Target: PTS sugar transporter subunit IIA from Lactobacillus, MKIEEEYLRVKISKFSELKDCVINLTRKLEPSLSREEILADIKKRDEMGDGLVSTSILIIHVIDQKIKQDTIFYITLENKISYFSVSEKNDYQLAKVILLVINPKHNLTSANHLMNFIKNK
Starting nanobody: QVQLQESGGGLVQAGGSLRLSCAASGNSISGYSMGWYRQAPGKERELVASITIDNLALYADSVKGRFTISRDNAKNTVYLQMNSLKPEDTAVYYCAAVRGGDIYRALDNPSGWDYWGQGTQVTVSS

Backbone model:
Amino acid sequence: MKIEEEYLRVKISKFSELKDCVINLTRKLEPSLSREEILADIKKRDEMGDGLVSTSILIIHVIDQKIKQDTIFYITLENKISYFSVSEKNDYQLAKVILLVINPKHNLTSANHLMNFIKNK
Amino acid sequence: QVQLQESGGGLVQAGGSLRLSCAASGNSISGYSMGWYRQAPGKERELVASITIDNLALYADSVKGRFTISRDNAKNTVYLQMNSLKPEDTAVYYCAAVRGGDIYRALDNPSGWDYWGQGTQVTVSS
Repeated sequence: MKIEEEYLRVKISKFSELKDCVINLTRKLEPSLSREEILADIKKRDEMGDGLVSTSILIIHVIDQKIKQDTIFYITLENKISYFSVSEKNDYQLAKVILLVINPKHNLTSANHLMNFIKNK
Repeated sequence: QVQLQESGGGLVQAGGSLRLSCAASGNSISGYSMGWYRQAPGKERELVASITIDNLALYADSVKGRFTISRDNAKNTVYLQMNSLKPEDTAVYYCAAVRGGDIYRALDNPSGWDYWGQGTQVTVSS
């Protein structure tokens, strides 16, 4: 299965708007998933630890067997937004978000640009 | 606690193939992200490949298209299939594990991995 990789720039001011952005991107990709199912998927995965990569980069996971097209969204935030990390028990200013929308039953190929996106400012 | 043991290294001619195995004991790897590092003489240890708890594979540019990481949770084992080997691939290869949620911090910092194997030598002759 070939994974799709897409780059976005978004203008949002707070985390609740990021959640709406994530839901909208996911539903456009996979209309069979409801808002409630997407939020539940994210919450379930976050119980293994949030996806905080550094002080400014967060990975959000939507893991669901309904996903037909595995996709990674590389999201640059035009303005930093506040994020509270439960695992680190601290507040951070996010500049980048990586949204993983993947089916756990698929054989995934490499995510060629993920490492580069994490390392670049 | 997880203990990791690599195997499958050896001497191979350029263009050849090897398959490395990393057998885990002491705990199930199903909750862990796994990685392969390598270290050539006089060089720093570098990430070669990793596979997340969500089965997403990540590769160094130098091995992309030639190496494939996979995991078998039922056998508690991680593999590195190495094809089209080059003399530059000569190194000691190390298996590493980190809790699933911590993998992304480990990608930036090799000291972020919780467990390491003792390594297996791969030598590619020209």

Every structure and every outcome discussed here is computed, so claims about binding are forecasts from a model, not laboratory findings.

Interviewer: Counting residues straight along each chain, the first mutant pairs L58I in CDR2 with D108V in CDR3. L58 lies against target L114, while D108 has no steady contact. What happens?

Designer: The pair is predicted to be advantageous, and it becomes the template. I58 now rests on target M115, and V108 lightly meets V53 and I118. Trading a charge for a greasy side chain near those two residues probably suits the surface, though the swaps aren't separated.

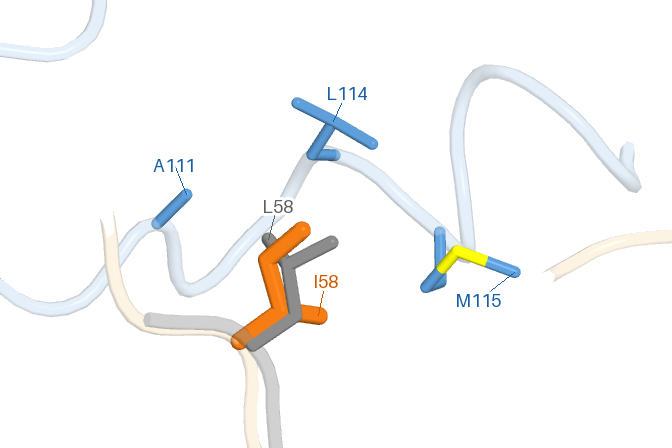
L58I beside target residues A111, L114 and M115, with the old side chain gray, the new one orange and the target blue. Here and below, any dashes link polar atoms that lie close in one sampled model; the text counts only contacts that most of the models share.

Interviewer: Next come D54I and N55L, neighbors in CDR2. D54 forms a salt bridge with target R45 and also touches I63; N55 sits against L108. Does more grease help?

Designer: No, this mutant ranks worse, so the template stands. I54 meets I63 and I102 but cannot pair with R45, and L55 swaps its L108 contact for a backbone-to-backbone H-bond with T109. The lost charge pairing is a likely cost, although N55L may contribute.

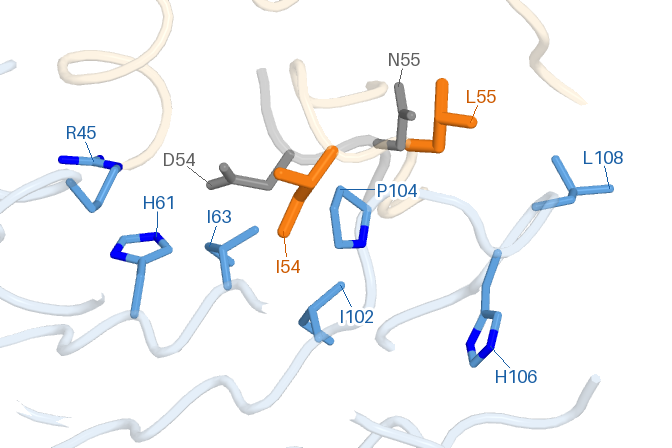
D54I and N55L near target residues R45, I63, I102 and L108.

Interviewer: Then L56G with A57L, also in CDR2. L56 fills a patch made by target L100, I102, T109 and A111, and A57 makes backbone H-bonds with T109 and A111. What does exchanging large and small do?

Designer: It is predicted to be severely damaging, and the template is unchanged. The model gives no trustworthy placement for the mutant, so there are no new contacts to read. Glycine has no side chain to cover that patch, which may explain part of the drop; A57L's share is unknown.

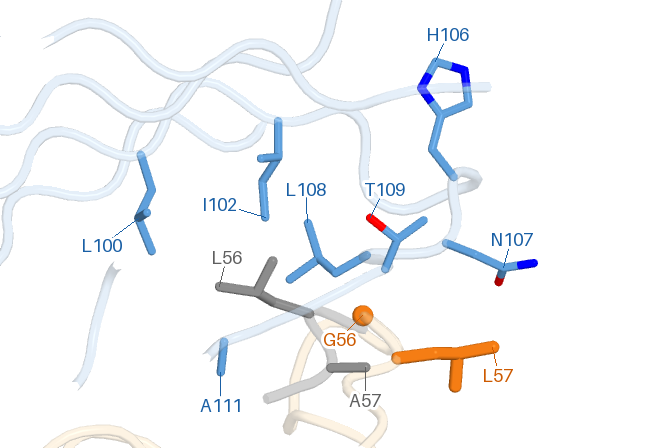
L56G and A57L against target residues L100, I102, T109 and A111.

Interviewer: What about Y59Q in CDR2 and R105K in CDR3? Y59 covers target S110. R105 bridges D50 and E88, bonds to the backbone of L52, and touches L52 and V53.

Designer: That mutant is predicted to be tolerated, with no real change in rank, so the template stays. Q59 keeps S110 and adds an H-bond from its own backbone. K105 holds only the salt bridge with E88. Keeping a positive charge there may be what preserves the rank.

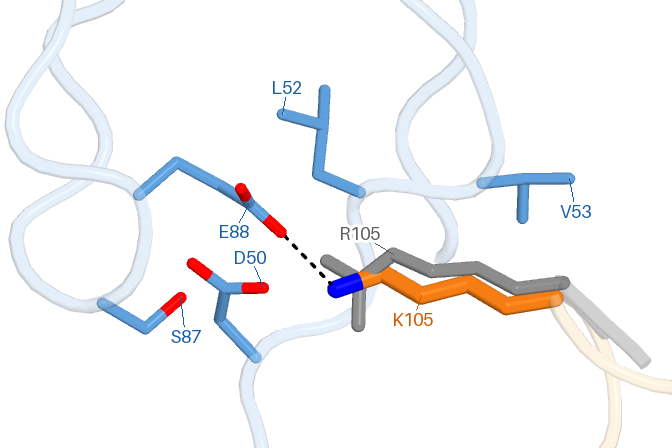
R105K facing target residues D50, L52, V53 and E88.

Interviewer: The following mutant combines N55V and I58R. N55 rests on target L108 and I58 on M115. How does it fare?

Designer: Much worse than the template, which is kept. The predicted pose is too uncertain to assign contacts to V55 or R58. One plausible problem is the charge of R58 where a hydrophobic residue had met M115, but N55V came along with it.

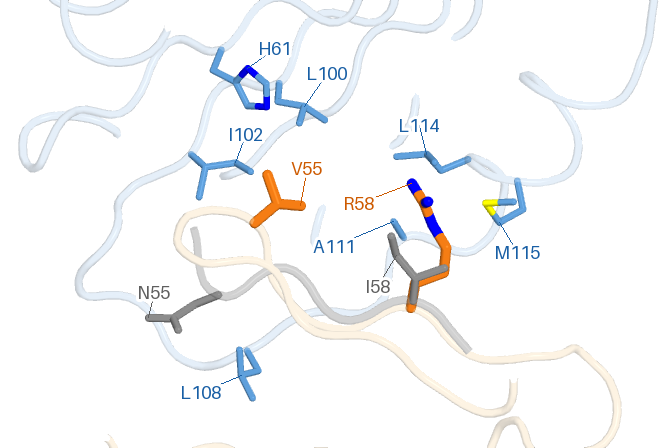
I58R and N55V laid onto the template's pose, near target residues L108, L114 and M115.

Interviewer: Y59W and G100S come next. Y59 is still on target S110, and G100, in CDR3, has no steady contact. Is there room for a bigger ring?

Designer: Apparently so: the mutant ranks level with the template, which stays in place. W59 covers S110 and gains an H-bond to it, while S100 only grazes R45 and M48. Another aromatic ring probably does much the same job as tyrosine here.

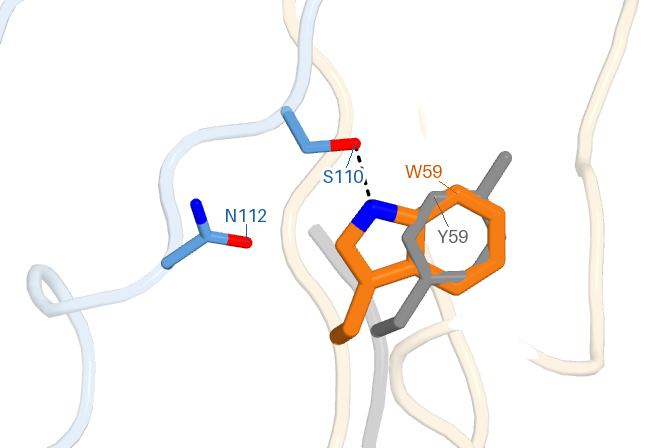
Y59W beside target residues S110 and N112.

Interviewer: Now D54S with V108I. D54 has its salt bridge to target R45, and V108 makes light contact with V53 and I118. Can a small polar residue stand in for the acid?

Designer: Not in this pairing, which is predicted to be damaging; the template remains. S54 makes only slight contact with I63, I102 and P104, while I108 settles on I118. Serine has no charge to offer R45, a likely part of the loss. R105 also loses its bridge to D50, so the cause isn't isolated.

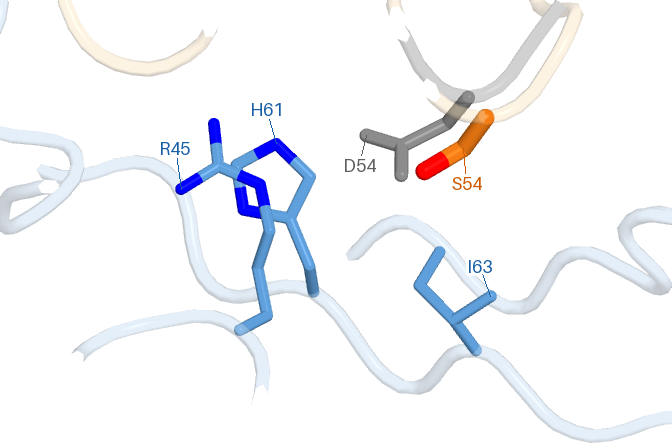
D54S near target residues R45, H61 and I63.

Interviewer: And D54E with L56Y? The first lengthens the acid that pairs with target R45; the second puts a ring where L56 meets L100, I102, T109 and A111.

Designer: This one is tolerated, ranking about even, and the template does not change. E54 keeps the R45 salt bridge and touches H61 and I63. Y56 lies on L100, A111 and L114. Retaining the negative charge at 54 is a reasonable explanation for the steady rank.

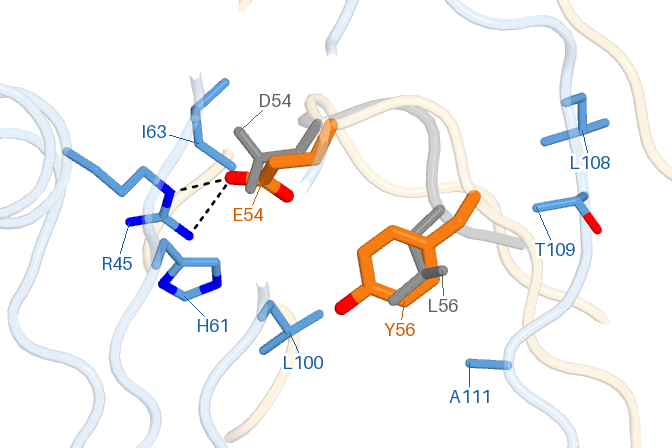
L56Y and D54E among target residues R45, I63, L100 and A111.

Interviewer: I51L and Y104I are next. I51, in CDR2, touches target L108; Y104, in CDR3, sits among V53, I59 and L114. Would two aliphatic side chains do as well?

Designer: The mutant ranks worse, and the template holds. L51 keeps L108, and I104 still meets V53 and I59, with I118 in place of L114. Isoleucine lacks tyrosine's aromatic ring and hydroxyl, which may matter, but this mutant alone cannot say which swap hurts.

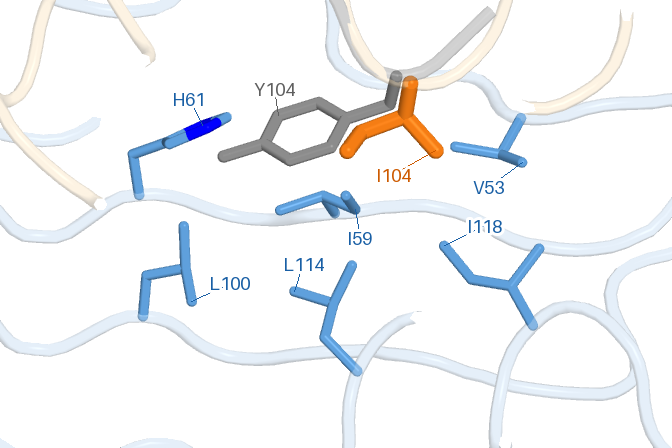
Y104I among target residues V53, I59, L114 and I118.

Interviewer: Two arginines follow, Y59R and L107R. Y59 covers target S110, and L107, in CDR3, rests on M115. Does added positive charge find a partner?

Designer: None appears, and the pair is predicted to be damaging, so the template stays. R59 lightly brushes T109, S110 and N112; R107 still lies on M115. Two charges without an acidic partner are a plausible cost, though we can't divide it between them.

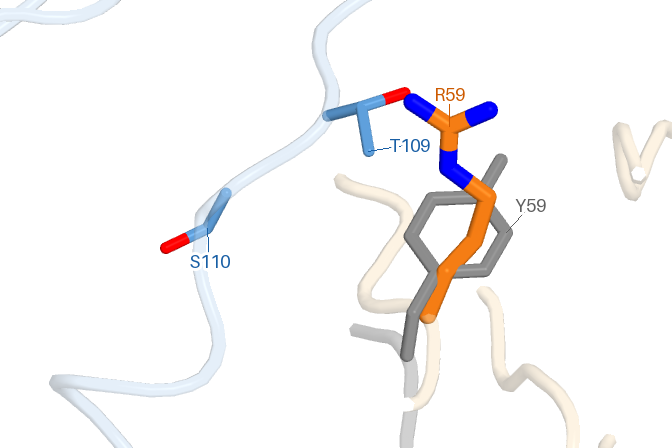
Y59R beside target residues T109 and S110.

Interviewer: Consider L56I with D102W. L56 occupies the patch of target L100, I102, T109 and A111, while D102, in CDR3, has no steady contact. What does the model make of that?

Designer: It ranks better and becomes the new template. I56 keeps L100, I102 and A111. W102 reaches G49 and S87, and R105 gains an H-bond to S87. The large new side chain at 102 probably adds useful contact, but the gain belongs to the pair.

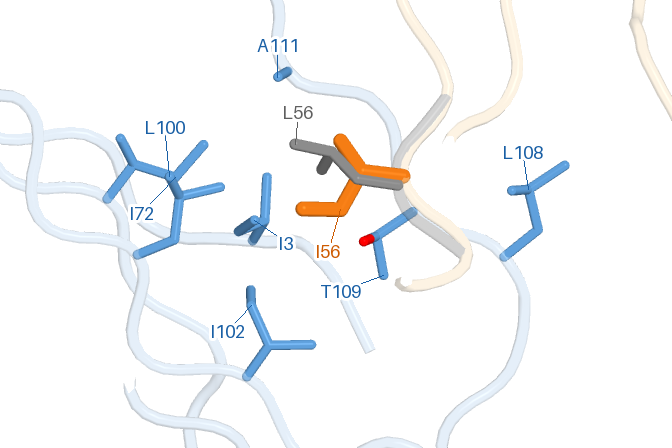
L56I against target residues L100, I102, T109 and A111.

Interviewer: On that template, I51L returns, now with A57V. I51 touches target L108, as does A57, whose backbone also bonds with T109 and A111. Does the extra bulk at 57 fit?

Designer: It seems to fit: the mutant is tolerated, with no clear gain, and the template is retained. Both residues keep their contacts, including the backbone H-bonds. Valine is only modestly larger than alanine, which may be why it is accommodated.

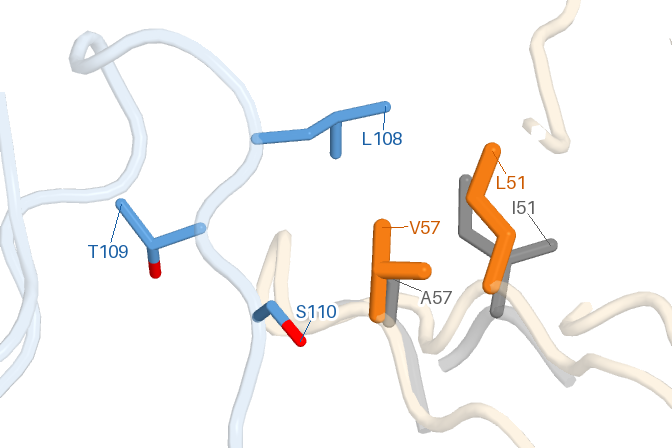
A57V and I51L near target residues L108, T109 and S110.

Interviewer: Y59R appears again, this time with R105F. Y59 is on target S110; R105 bridges D50 and E88 and bonds to S87 and the backbone of L52. Can a ring replace that network?

Designer: The prediction is strongly damaging, and the template stays. No reliable pose emerges, so new contacts can't be named. Phenylalanine cannot form salt bridges with D50 and E88, a likely contributor, with Y59R's part unresolved.

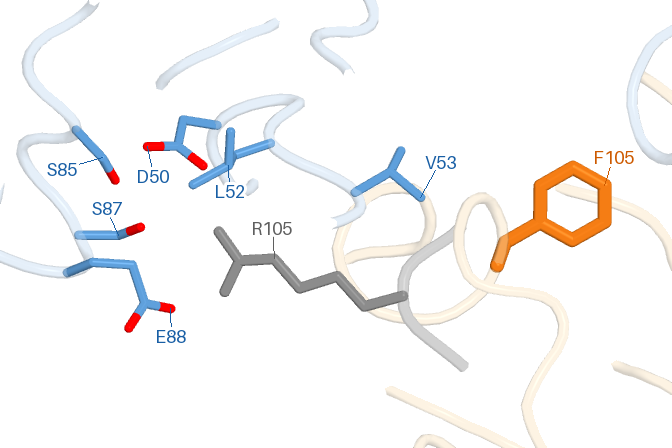
R105F laid onto the template's pose, facing target residues D50, L52, S87 and E88.

Interviewer: Then Y59G and Y104E. One removes the side chain over target S110; the other puts an acid where Y104 meets V53, I59 and L114. Could that acid find R45?

Designer: It does, yet the mutant ranks far worse and the template is kept. E104 bridges R45, bonds to H61 and touches G51, V53 and I59. G59 has no steady contact. A charge beside hydrophobic V53 and I59 may outweigh the new bridge, but losing the Y59 side chain may also count.

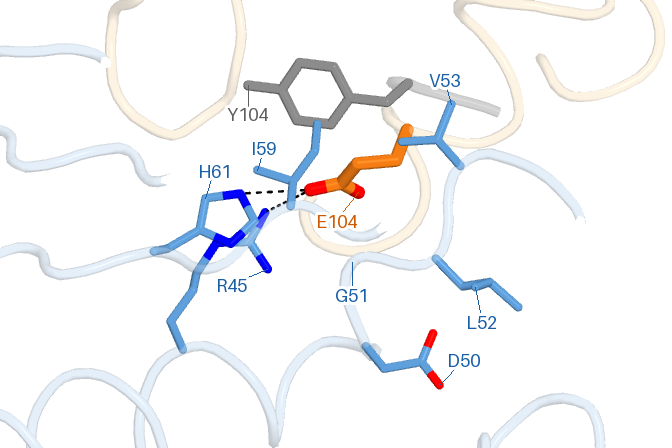
Y104E near target residues R45, V53, I59 and H61.

Interviewer: Next, I56F with G101Y. I56 lies on target L100, I102 and A111; G101, in CDR3, makes a backbone-to-backbone H-bond with M48. Do larger rings gain ground?

Designer: They gain contacts but not rank: the mutant is predicted to be damaging, and the template remains. F56 spreads over I3, I72, L100, A111 and L114, and Y101 covers R45 and M48. However, D54 loses its salt bridge with R45. The added bulk may disturb that pairing, with neither ring singled out.

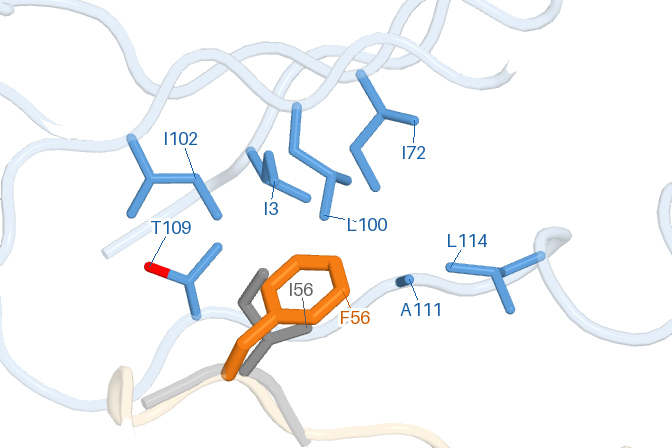
I56F among target residues I3, I72, L100, A111 and L114.

Interviewer: I103G and D114N both sit in CDR3, and neither original residue has a steady target contact. Can such swaps matter?

Designer: The model says yes: the pair is advantageous and supplies the new template. Neither new residue touches the target. Elsewhere, N55's side chain bonds to the backbone of H106, Y104 moves from V53 to L100, and V108 rests on I118. These shifts don't clearly explain the gain.

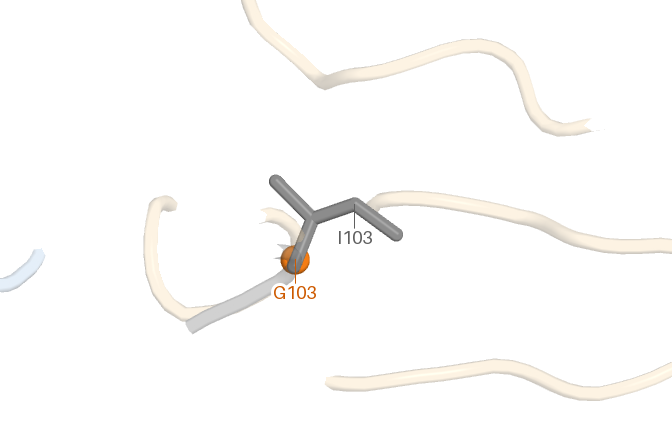
I103G, with no target residue close enough to be drawn.

Interviewer: From there, A57R and G101F. A57 touches target L108 and S110 and makes its backbone bonds with T109 and A111; G101 bonds to M48 through its backbone. What follows?

Designer: A large predicted loss, so the template stands. R57 bonds to and touches N107 instead, and F101 covers R45, M48, G49 and H61. The backbone bonds of both original residues are gone. Arginine's size probably disrupts the close fit at 57, though G101F may share the blame.

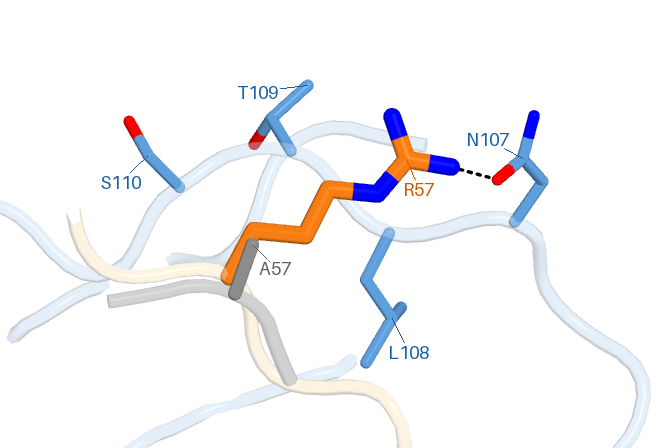
A57R near target residues N107, L108, T109 and S110.

Interviewer: And I58D with R105N? I58 rests on target M115, while R105 has its salt bridges to D50 and E88 and its bonds to S87 and the backbone of L52.

Designer: This mutant ranks far worse, leaving the template as it is. D58 still touches M115 and bonds to its backbone, but N105 just skims V53. Asparagine has no charge to pair with D50 and E88, a likely part of the damage; I58D may add to it.

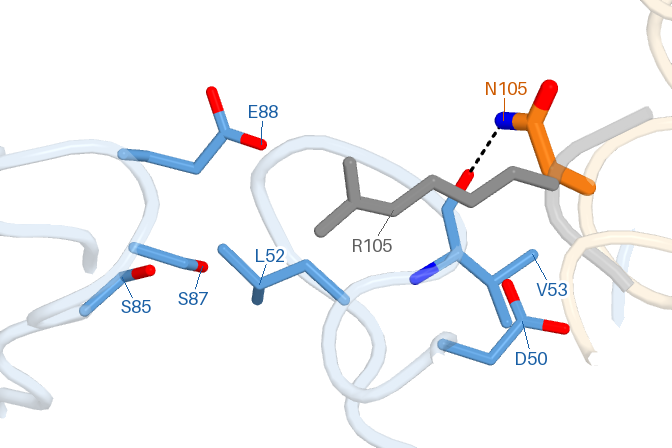
R105N facing target residues D50, L52, V53, S87 and E88.

Interviewer: Which design stands at the end, then?

Designer: The template from I103G and D114N, which also carries L58I, D108V, L56I and D102W. It is predicted to rank far better than the starting nanobody.

Final design: QVQLQESGGGLVQAGGSLRLSCAASGNSISGYSMGWYRQAPGKERELVASITIDNIAIYADSVKGRFTISRDNAKNTVYLQMNSLKPEDTAVYYCAAVRGGWGYRALVNPSGWNYWGQGTQVTVSS

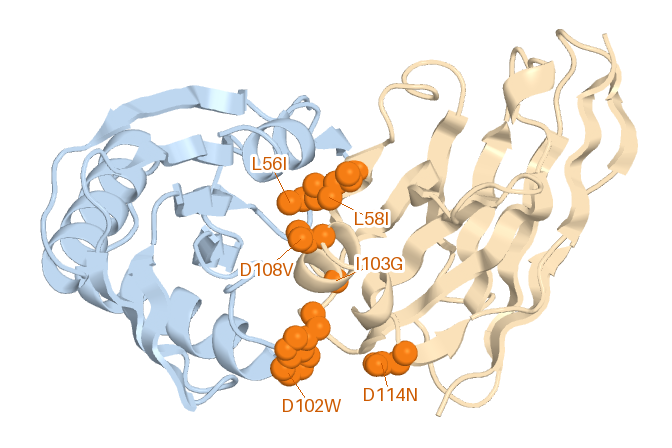
The whole final complex, with the target pale blue, the binder pale orange and the side chains that differ from the start shown as orange spheres.

Interviewer: So what does this target want from a binder?

Designer: The predictions favor an acid at 54 to pair with target R45: aspartate serves, glutamate is tolerated, and isoleucine and serine appear only in worse mutants. At 105 they favor arginine facing D50 and E88. Lysine is tolerated, while phenylalanine and asparagine accompany large losses.

Between those charges, the surface favors hydrophobic contact. Isoleucine suits 56, over L100, I102 and A111, and 58, over M115. Avoid charge at 58, where both arginine and aspartate come with steep drops. At 57, stay small so the backbone can bond with T109 and A111: alanine or valine, not leucine or arginine, judging by their pairings.

In CDR3, keep G101 for its backbone bond to M48, W102 against G49, Y104 near I59 and L100, and V108 by V53 and I118. I51L is tolerated beside A57V, which makes Y104I the likelier fault in their shared mutant, though the templates differ. Position 59 is more forgiving: tyrosine, glutamine and tryptophan all hold S110, whereas arginine and glycine occur only in losing pairs. The benefit of G103 and N114 remains unexplained, so it is better kept than turned into a rule.